The target is cell division protein ZapA from Bacillales.

Target sequence: MKSSLCSVAGNGGAVVSEEKNRLTVSIYGKNYTIVGDESPEYMRTLAGYVDEVMHRVGQGNTRLDTSKLAILTALNIANDYFRLRQKYEELENKLKNGKNRS

Starting binder sequence: SSDESELSLDEQIIIAAINLVLFIKRYEENGNVDEAIEEEFAELAEKFVEALKKFLDGDDDDVDDEELMEVLKKFNKIMPPASIYIEPNPS

The two are predicted to dock like this:
Amino acid sequence: MKSSLCSVAGNGGAVVSEEKNRLTVSIYGKNYTIVGDESPEYMRTLAGYVDEVMHRVGQGNTRLDTSKLAILTALNIANDYFRLRQKYEELENKLKNGKNRS
Amino acid sequence: SSDESELSLDEQIIIAAINLVLFIKRYEENGNVDEAIEEEFAELAEKFVEALKKFLDGDDDDVDDEELMEVLKKFNKIMPPASIYIEPNPS
């Protein structure tokens, strides 16, 4: 289907090529300008989550340089994703296999 | 080296972490994502984790910054339904 046509809805149409939201956040004492389609409040929440994890990891690893600390932070968050995924798989298995009496 | 048009390794890692959080929150809020998209993301996340662990081991002479940067760029490029990126600071 022609993608260039649907957003215009005919003549005089607004091009729905949207400006992204831009915001400066502070993560572990350093500033970043982030850009995305999410609301500024939501993007601040995401950055705040990273900041919280990075501070937590820093407490346990007081002498790491910033690069390795950022790596550990990303690994911790990736682990959260895999744990979430594992919980969903376990729930699906219980619904399918456990307690199935028929 | 004073050219801020390219992201540093640290910036690539930070934005990857932010996008991971975005994906996790969408997963939690929606209960699931499309099975095909979720499986592709899981494979990329595994490769991302492997690359980070090799770099963190510290003494792997075969892993250079360029290889890690390529994995990071691929991960940040093939992203969840909404992508967030870091804009280099204009001077």

Every structure and every effect on binding here is a computational prediction, not a measurement.

The first mutant combines L20V, K25R and Y27M in binder helix 1. Leu20 rests against the target's Ile77 and Ala78, Lys25 grazes its Tyr42, Leu46 and Tyr49, and Tyr27 meets its Leu84 and Tyr88. Adding these substitutions should make binding tighter, and the mutant becomes the current lead. Val20 loses target Ala78 and Arg25 stays peripheral, while Met27 adds target Tyr81 and a backbone hydrogen bond to Tyr88. Flexible methionine may fit better, but no substitution can be credited alone.

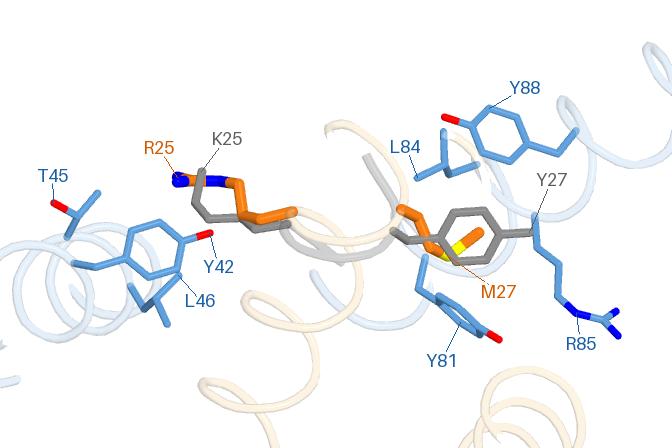
Y27M and K25R near target Tyr42, Leu46, Tyr81 and Tyr88, with old side chains gray, new ones orange and target residues blue. Each close-up shows one of several predicted models, with close polar atoms joined by dashes; the description keeps to bonds found in a majority of the models.

I13A trims a helix 1 side chain that touches target Ala70 and Ile71. When you put it into the binder, predicted affinity rises, so it is carried forward. Ala13 sits against target Ser67 and Ile71, and the pose shifts, giving binder Asp10 a salt bridge to target Lys30. The small methyl group probably lets the helix settle differently.

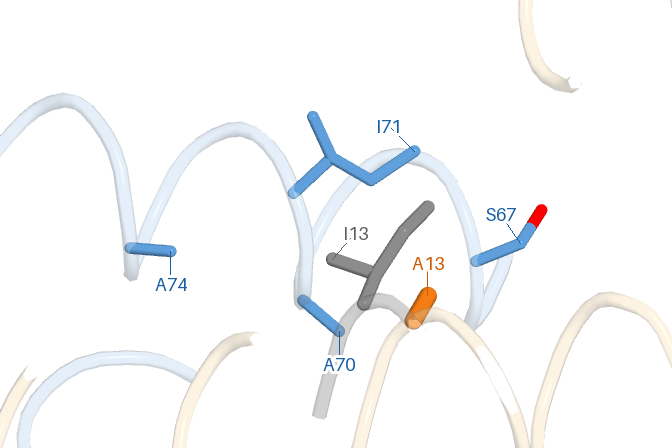
I13A beside target Ser67, Ala70 and Ile71.

Next come D10E and I18L. Besides its salt bridge, binder Asp10 touches target Thr66 and hydrogen-bonds to the Ser67 backbone; binder Ile18 contacts target Ile27. Carrying both, the binder forms a weaker predicted interaction than the current lead. Glu10 keeps the bridge but hydrogen-bonds to target Tyr32 instead, and Leu18 adds target Leu46, Ala47 and Val50. Either change could be responsible.

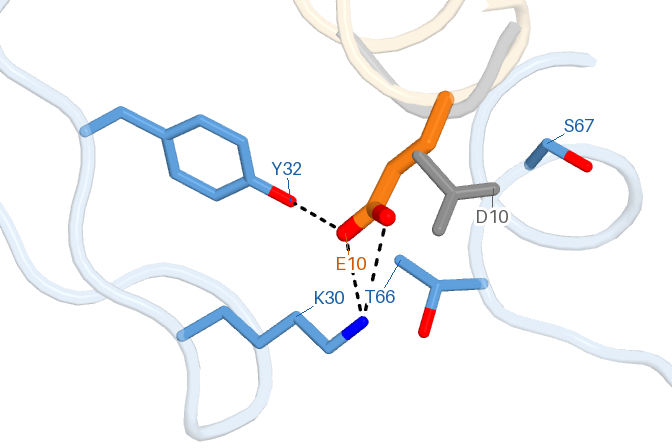
D10E among target Lys30, Tyr32, Thr66 and Ser67.

D10E now appears alone, lengthening the acid that meets target Lys30, Thr66 and Ser67. Adding it should weaken binding. Glu10 again trades the target's Ser67 backbone for Tyr32. Since the charge is unchanged, aspartate's shorter reach seems to suit this site better.

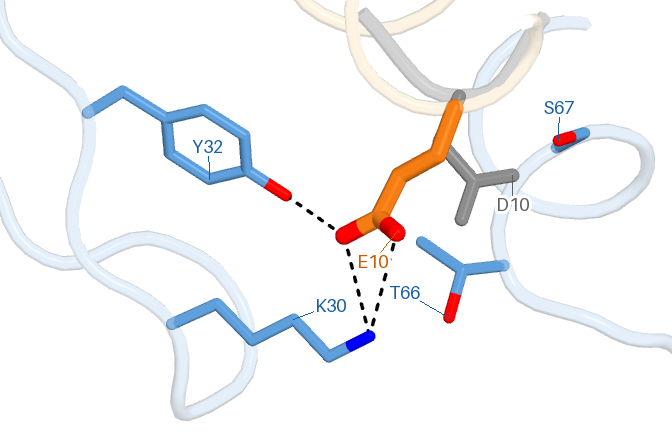
D10E with target Lys30, Tyr32 and Ser67.

L9H, E38F and E46I come together. Binder Leu9 skims target Ser67; in helix 2, Glu38 touches target Phe82 and pairs with its Arg85, while Glu46 has no lasting partner. With these in the binder, computed affinity falls. Phe38 meets target Phe82 and Gln86 but cannot form a salt bridge, and His9 and Ile46 gain nothing. Losing that charge pair may contribute, though its effect is not isolated.

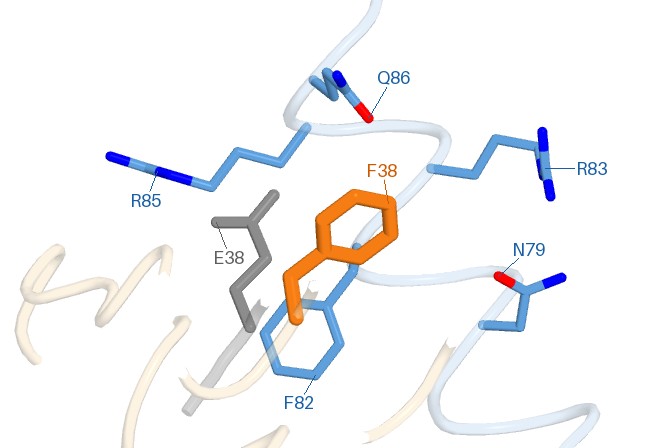
E38F near target Phe82, Arg85 and Gln86.

M27I, E28Y and E87Y alter two helix 1 residues touching target Tyr81, plus a loop glutamate that salt-bridges to target Arg22. Carrying them, the binder forms a modelled interaction that roughly matches the current lead's, and they are not kept. Ile27 and Tyr28 still reach target Tyr81. Tyr87 lies against target Arg22 and retains the backbone hydrogen bond with Thr33, which needs no particular side chain and may explain the tolerance.

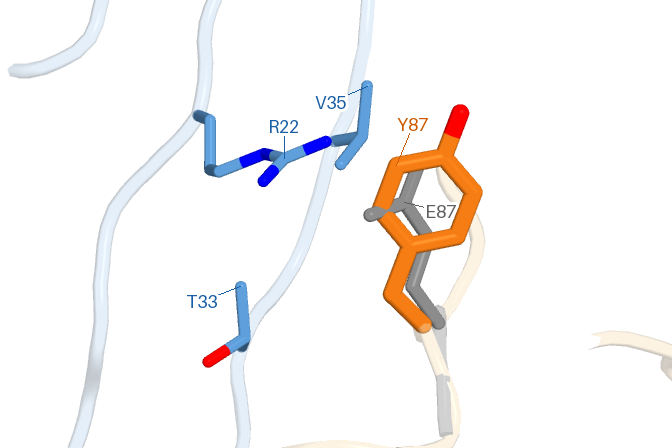
E87Y beside target Arg22, Thr33 and Val35.

S2I and I18L change binder Ser2, which has no stable target contact, and Ile18, which touches target Ile27. Adding them should leave binding about the same, so the current lead stands. Leu18 again spreads onto target Leu46, Ala47 and Val50, but contacts elsewhere disappear, including the salt bridge from binder Glu38. Gains and losses may cancel.

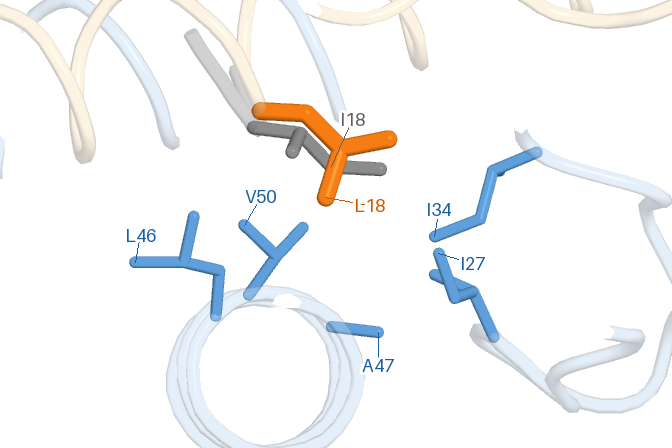
I18L among target Ile27, Leu46, Ala47 and Val50.

L56F enlarges a helix 2 residue whose backbone hydrogen-bonds to target Arg63. When you put it in, expected affinity falls. Phe56 only brushes target Asn61 and Arg63, and the hydrogen bond is gone. The ring probably fits poorly against this polar target loop.

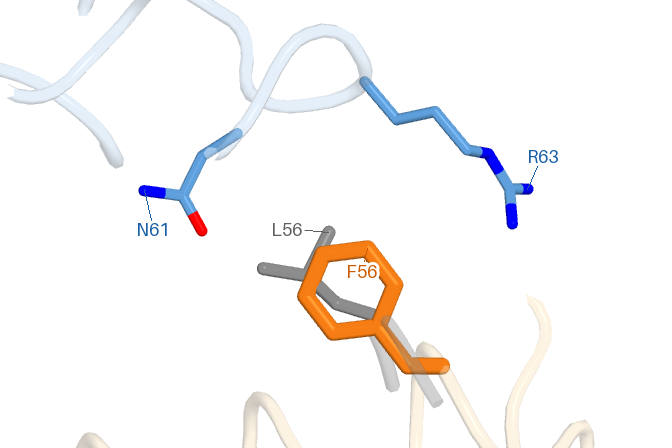
L56F near target Asn61 and Arg63, with the old binder laid onto the new pose.

L9G and A13F replace binder Leu9, at the edge of target Ser67, and Ala13, against target Ser67 and Ile71. Carrying both, the binder is predicted to interact more weakly than the current lead. Phe13 keeps the same partners, but binder Leu72 loses target Ile71. Bulk at position 13 may disturb nearby packing, consistent with I13A, although glycine could also destabilize the helix.

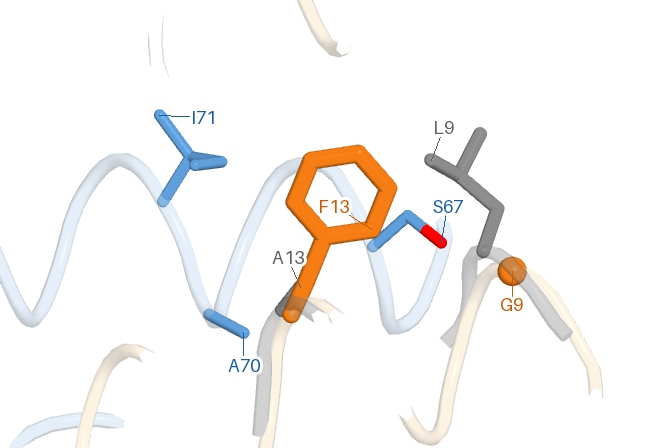
A13F and L9G beside target Ser67, Ala70 and Ile71.

The next mutant has L22I, R25K and L68K. Binder Leu22 contacts target Glu38, Tyr42 and Leu46, binder Arg25 lightly touches the surface nearby, and Leu68 in helix 3 meets target Lys68 and Ile71. Adding the three should make binding far weaker. No reliable pose emerges, so new contacts cannot be read. Plausibly, the lysine at binder position 68 sacrifices hydrophobic packing and repels the target's own Lys68, but Ile22 or Lys25 may also matter.

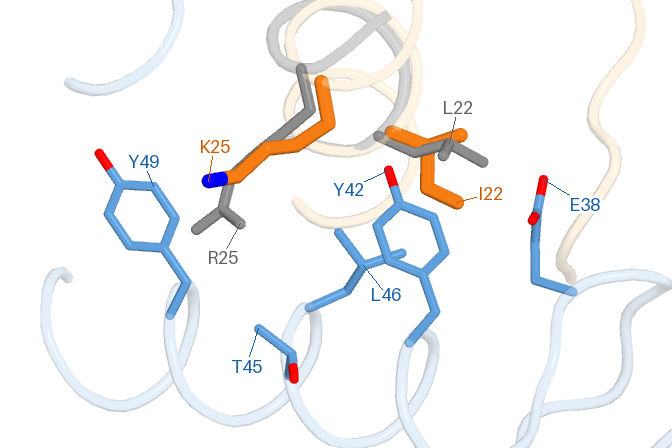
R25K and L22I with target Glu38, Tyr42, Leu46 and Tyr49.

F41L shrinks a helix 2 residue spanning target Leu75, Ala78 and Phe82. When you put it in, predicted affinity holds, and the current lead keeps Phe41. Leu41 touches only target Phe82, suggesting that a smaller hydrophobic side chain suffices here.

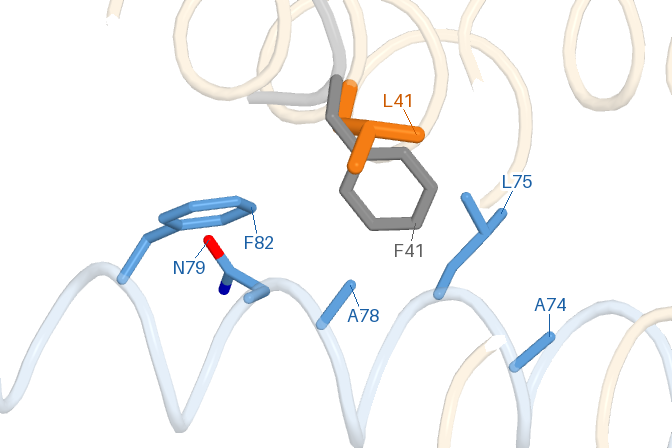
F41L near target Leu75, Ala78 and Phe82.

L9V, L44Y and L72Q replace leucines that, respectively, graze target Ser67 and lie against target Leu75 and Ile71. Carrying them, the binder forms a far weaker computed interaction than the current lead. Val9 remains marginal, Tyr44 finds no steady partner, and Gln72 still meets target Ile71. Polar groups likely suit this hydrophobic stretch poorly, though the effects cannot be separated.

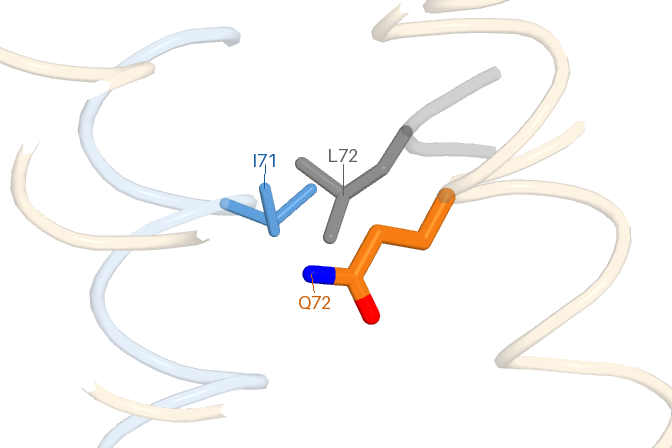
L72Q beside target Ile71.

D3S and V21T change a binder loop residue with no regular target contact and a helix 1 valine touching target Leu46, Tyr49 and Ile77. Adding them should tighten binding, and both join the current lead. Ser3 stays free, while Thr21, similar to valine in shape but polar, retains only target Leu46. The contacts do not explain the gain.

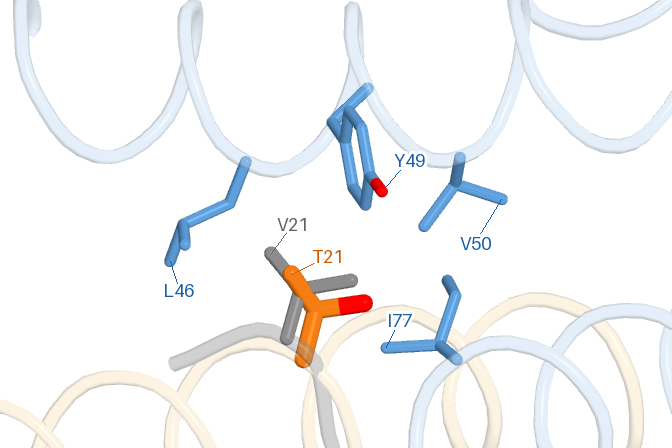
V21T among target Leu46, Tyr49, Val50 and Ile77.

L22Y and F48W enlarge binder Leu22, against target Glu38, Tyr42 and Leu46, and binder Phe48, against target Lys68, Ile71, Leu72 and Leu75. When you put both in, modelled affinity falls. Each keeps its partners, and Tyr22 even hydrogen-bonds to target Glu38, although binder Tyr85 loses its packing against target Val35. One or both sites may already be comfortably filled.

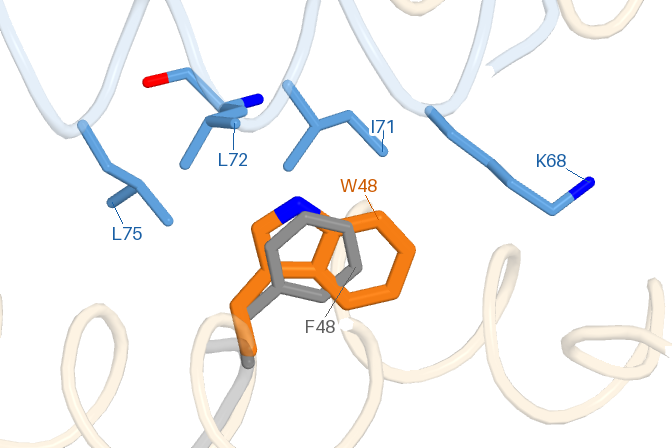
F48W against target Lys68, Ile71, Leu72 and Leu75.

E4V, at a binder loop position without a lasting partner, accompanies D10E, at the aspartate engaging target Lys30, Thr66 and Ser67. Carrying the pair, the binder should interact more weakly than the current lead. Val4 stays free; Glu10 reaches all three partners plus target Tyr32, but binder Ala13 loses target Ser67. Because a hydrogen bond to that serine survives here, glutamate's recurring cost may lie in its length more than in one lost bond.

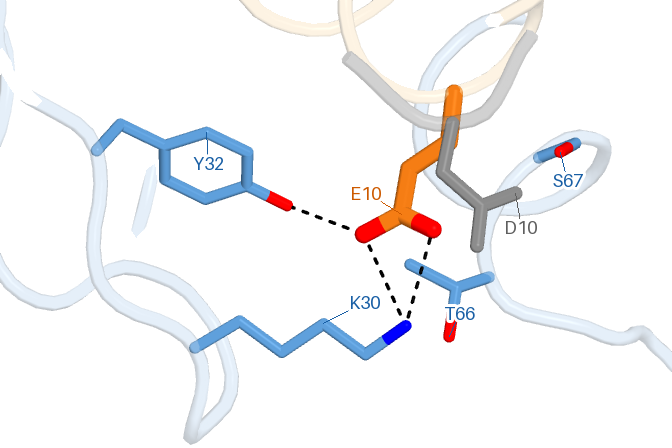
D10E near target Lys30, Tyr32, Thr66 and Ser67.

S2I alone replaces the binder's loop serine, which does not engage the target steadily. Adding it should weaken binding. Ile2 is equally unengaged, while binder Ala13 and Ala45 lose target Ile71 and Leu75, respectively. Local contacts offer no explanation, and S2I was neutral alongside I18L in an earlier lead.

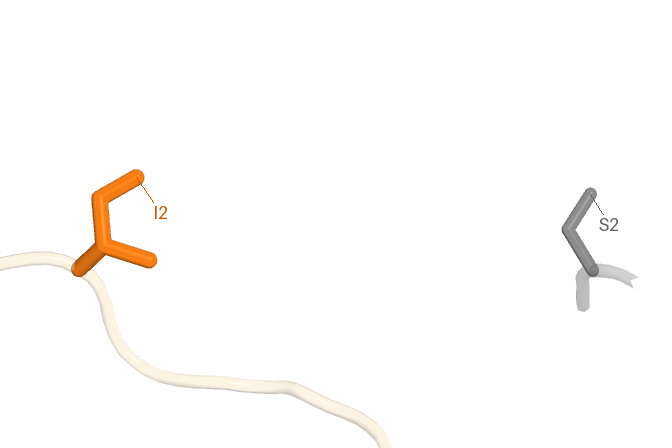
S2I, with the old binder laid onto the new pose and no target residue close enough to draw.

L52F, L68N and V71A change binder Leu52, against target Lys68 and Leu72, and two helix 3 residues: Leu68, against target Lys68 and Ile71, and Val71, against target Ile71. When you put them in, predicted affinity falls sharply. Phe52 and Asn68 both lose target Lys68, and Ala71 scarcely reaches target Ile71. A new salt bridge from binder Asp65 to target Lys68 apparently cannot replace the hydrophobic packing.

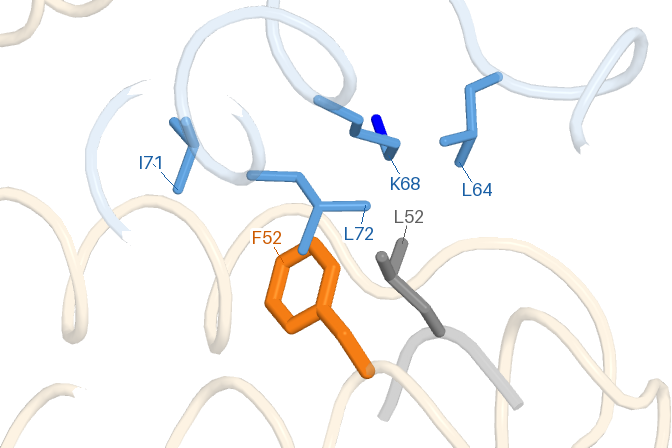
L52F among target Leu64, Lys68, Ile71 and Leu72.

The best design overall carries D3S, I13A, L20V, V21T, K25R and Y27M. It has a confidently modelled interface and is predicted to bind far better than the start.

Final sequence: SSSESELSLDEQAIIAAINVTLFIRRMEENGNVDEAIEEEFAELAEKFVEALKKFLDGDDDDVDDEELMEVLKKFNKIMPPASIYIEPNPS

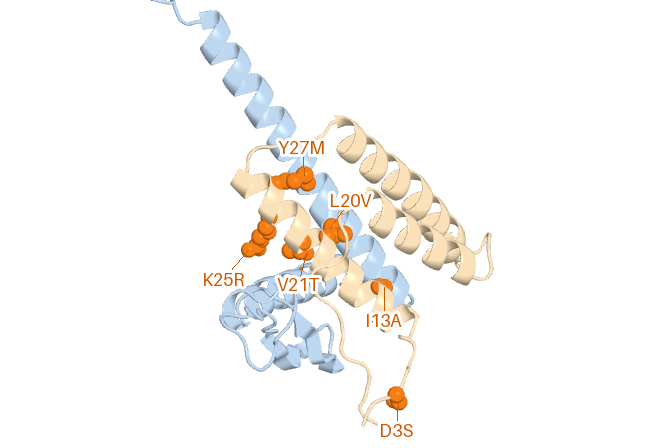
The whole final complex, with the target pale blue, the binder pale orange and side chains that differ from the start as orange spheres.

The predictions favor hydrophobic side chains at binder positions 44, 48, 52, 68, 71 and 72, covering the target helix from Lys68 to Leu75. In helix 1 they favor a short acid at 10, facing target Lys30, a small residue at 13, and leucine at 22; the untested Ile14 also packs extensively. Val20, Arg25 and Met27 are supported only as a group, as are Ser3 and Thr21. Binder position 41 accepts leucine, and position 87, which pairs with a target strand through its backbone, appears to tolerate tyrosine.

The predictions argue against glutamate at binder position 10 and phenylalanine at 56, and less certainly against larger aromatics at 13, 22 and 48. Above all, they favor keeping the contact face of helix 3 nonpolar: every large predicted loss includes a polar or charged residue at binder position 68 or 72, though always alongside other substitutions.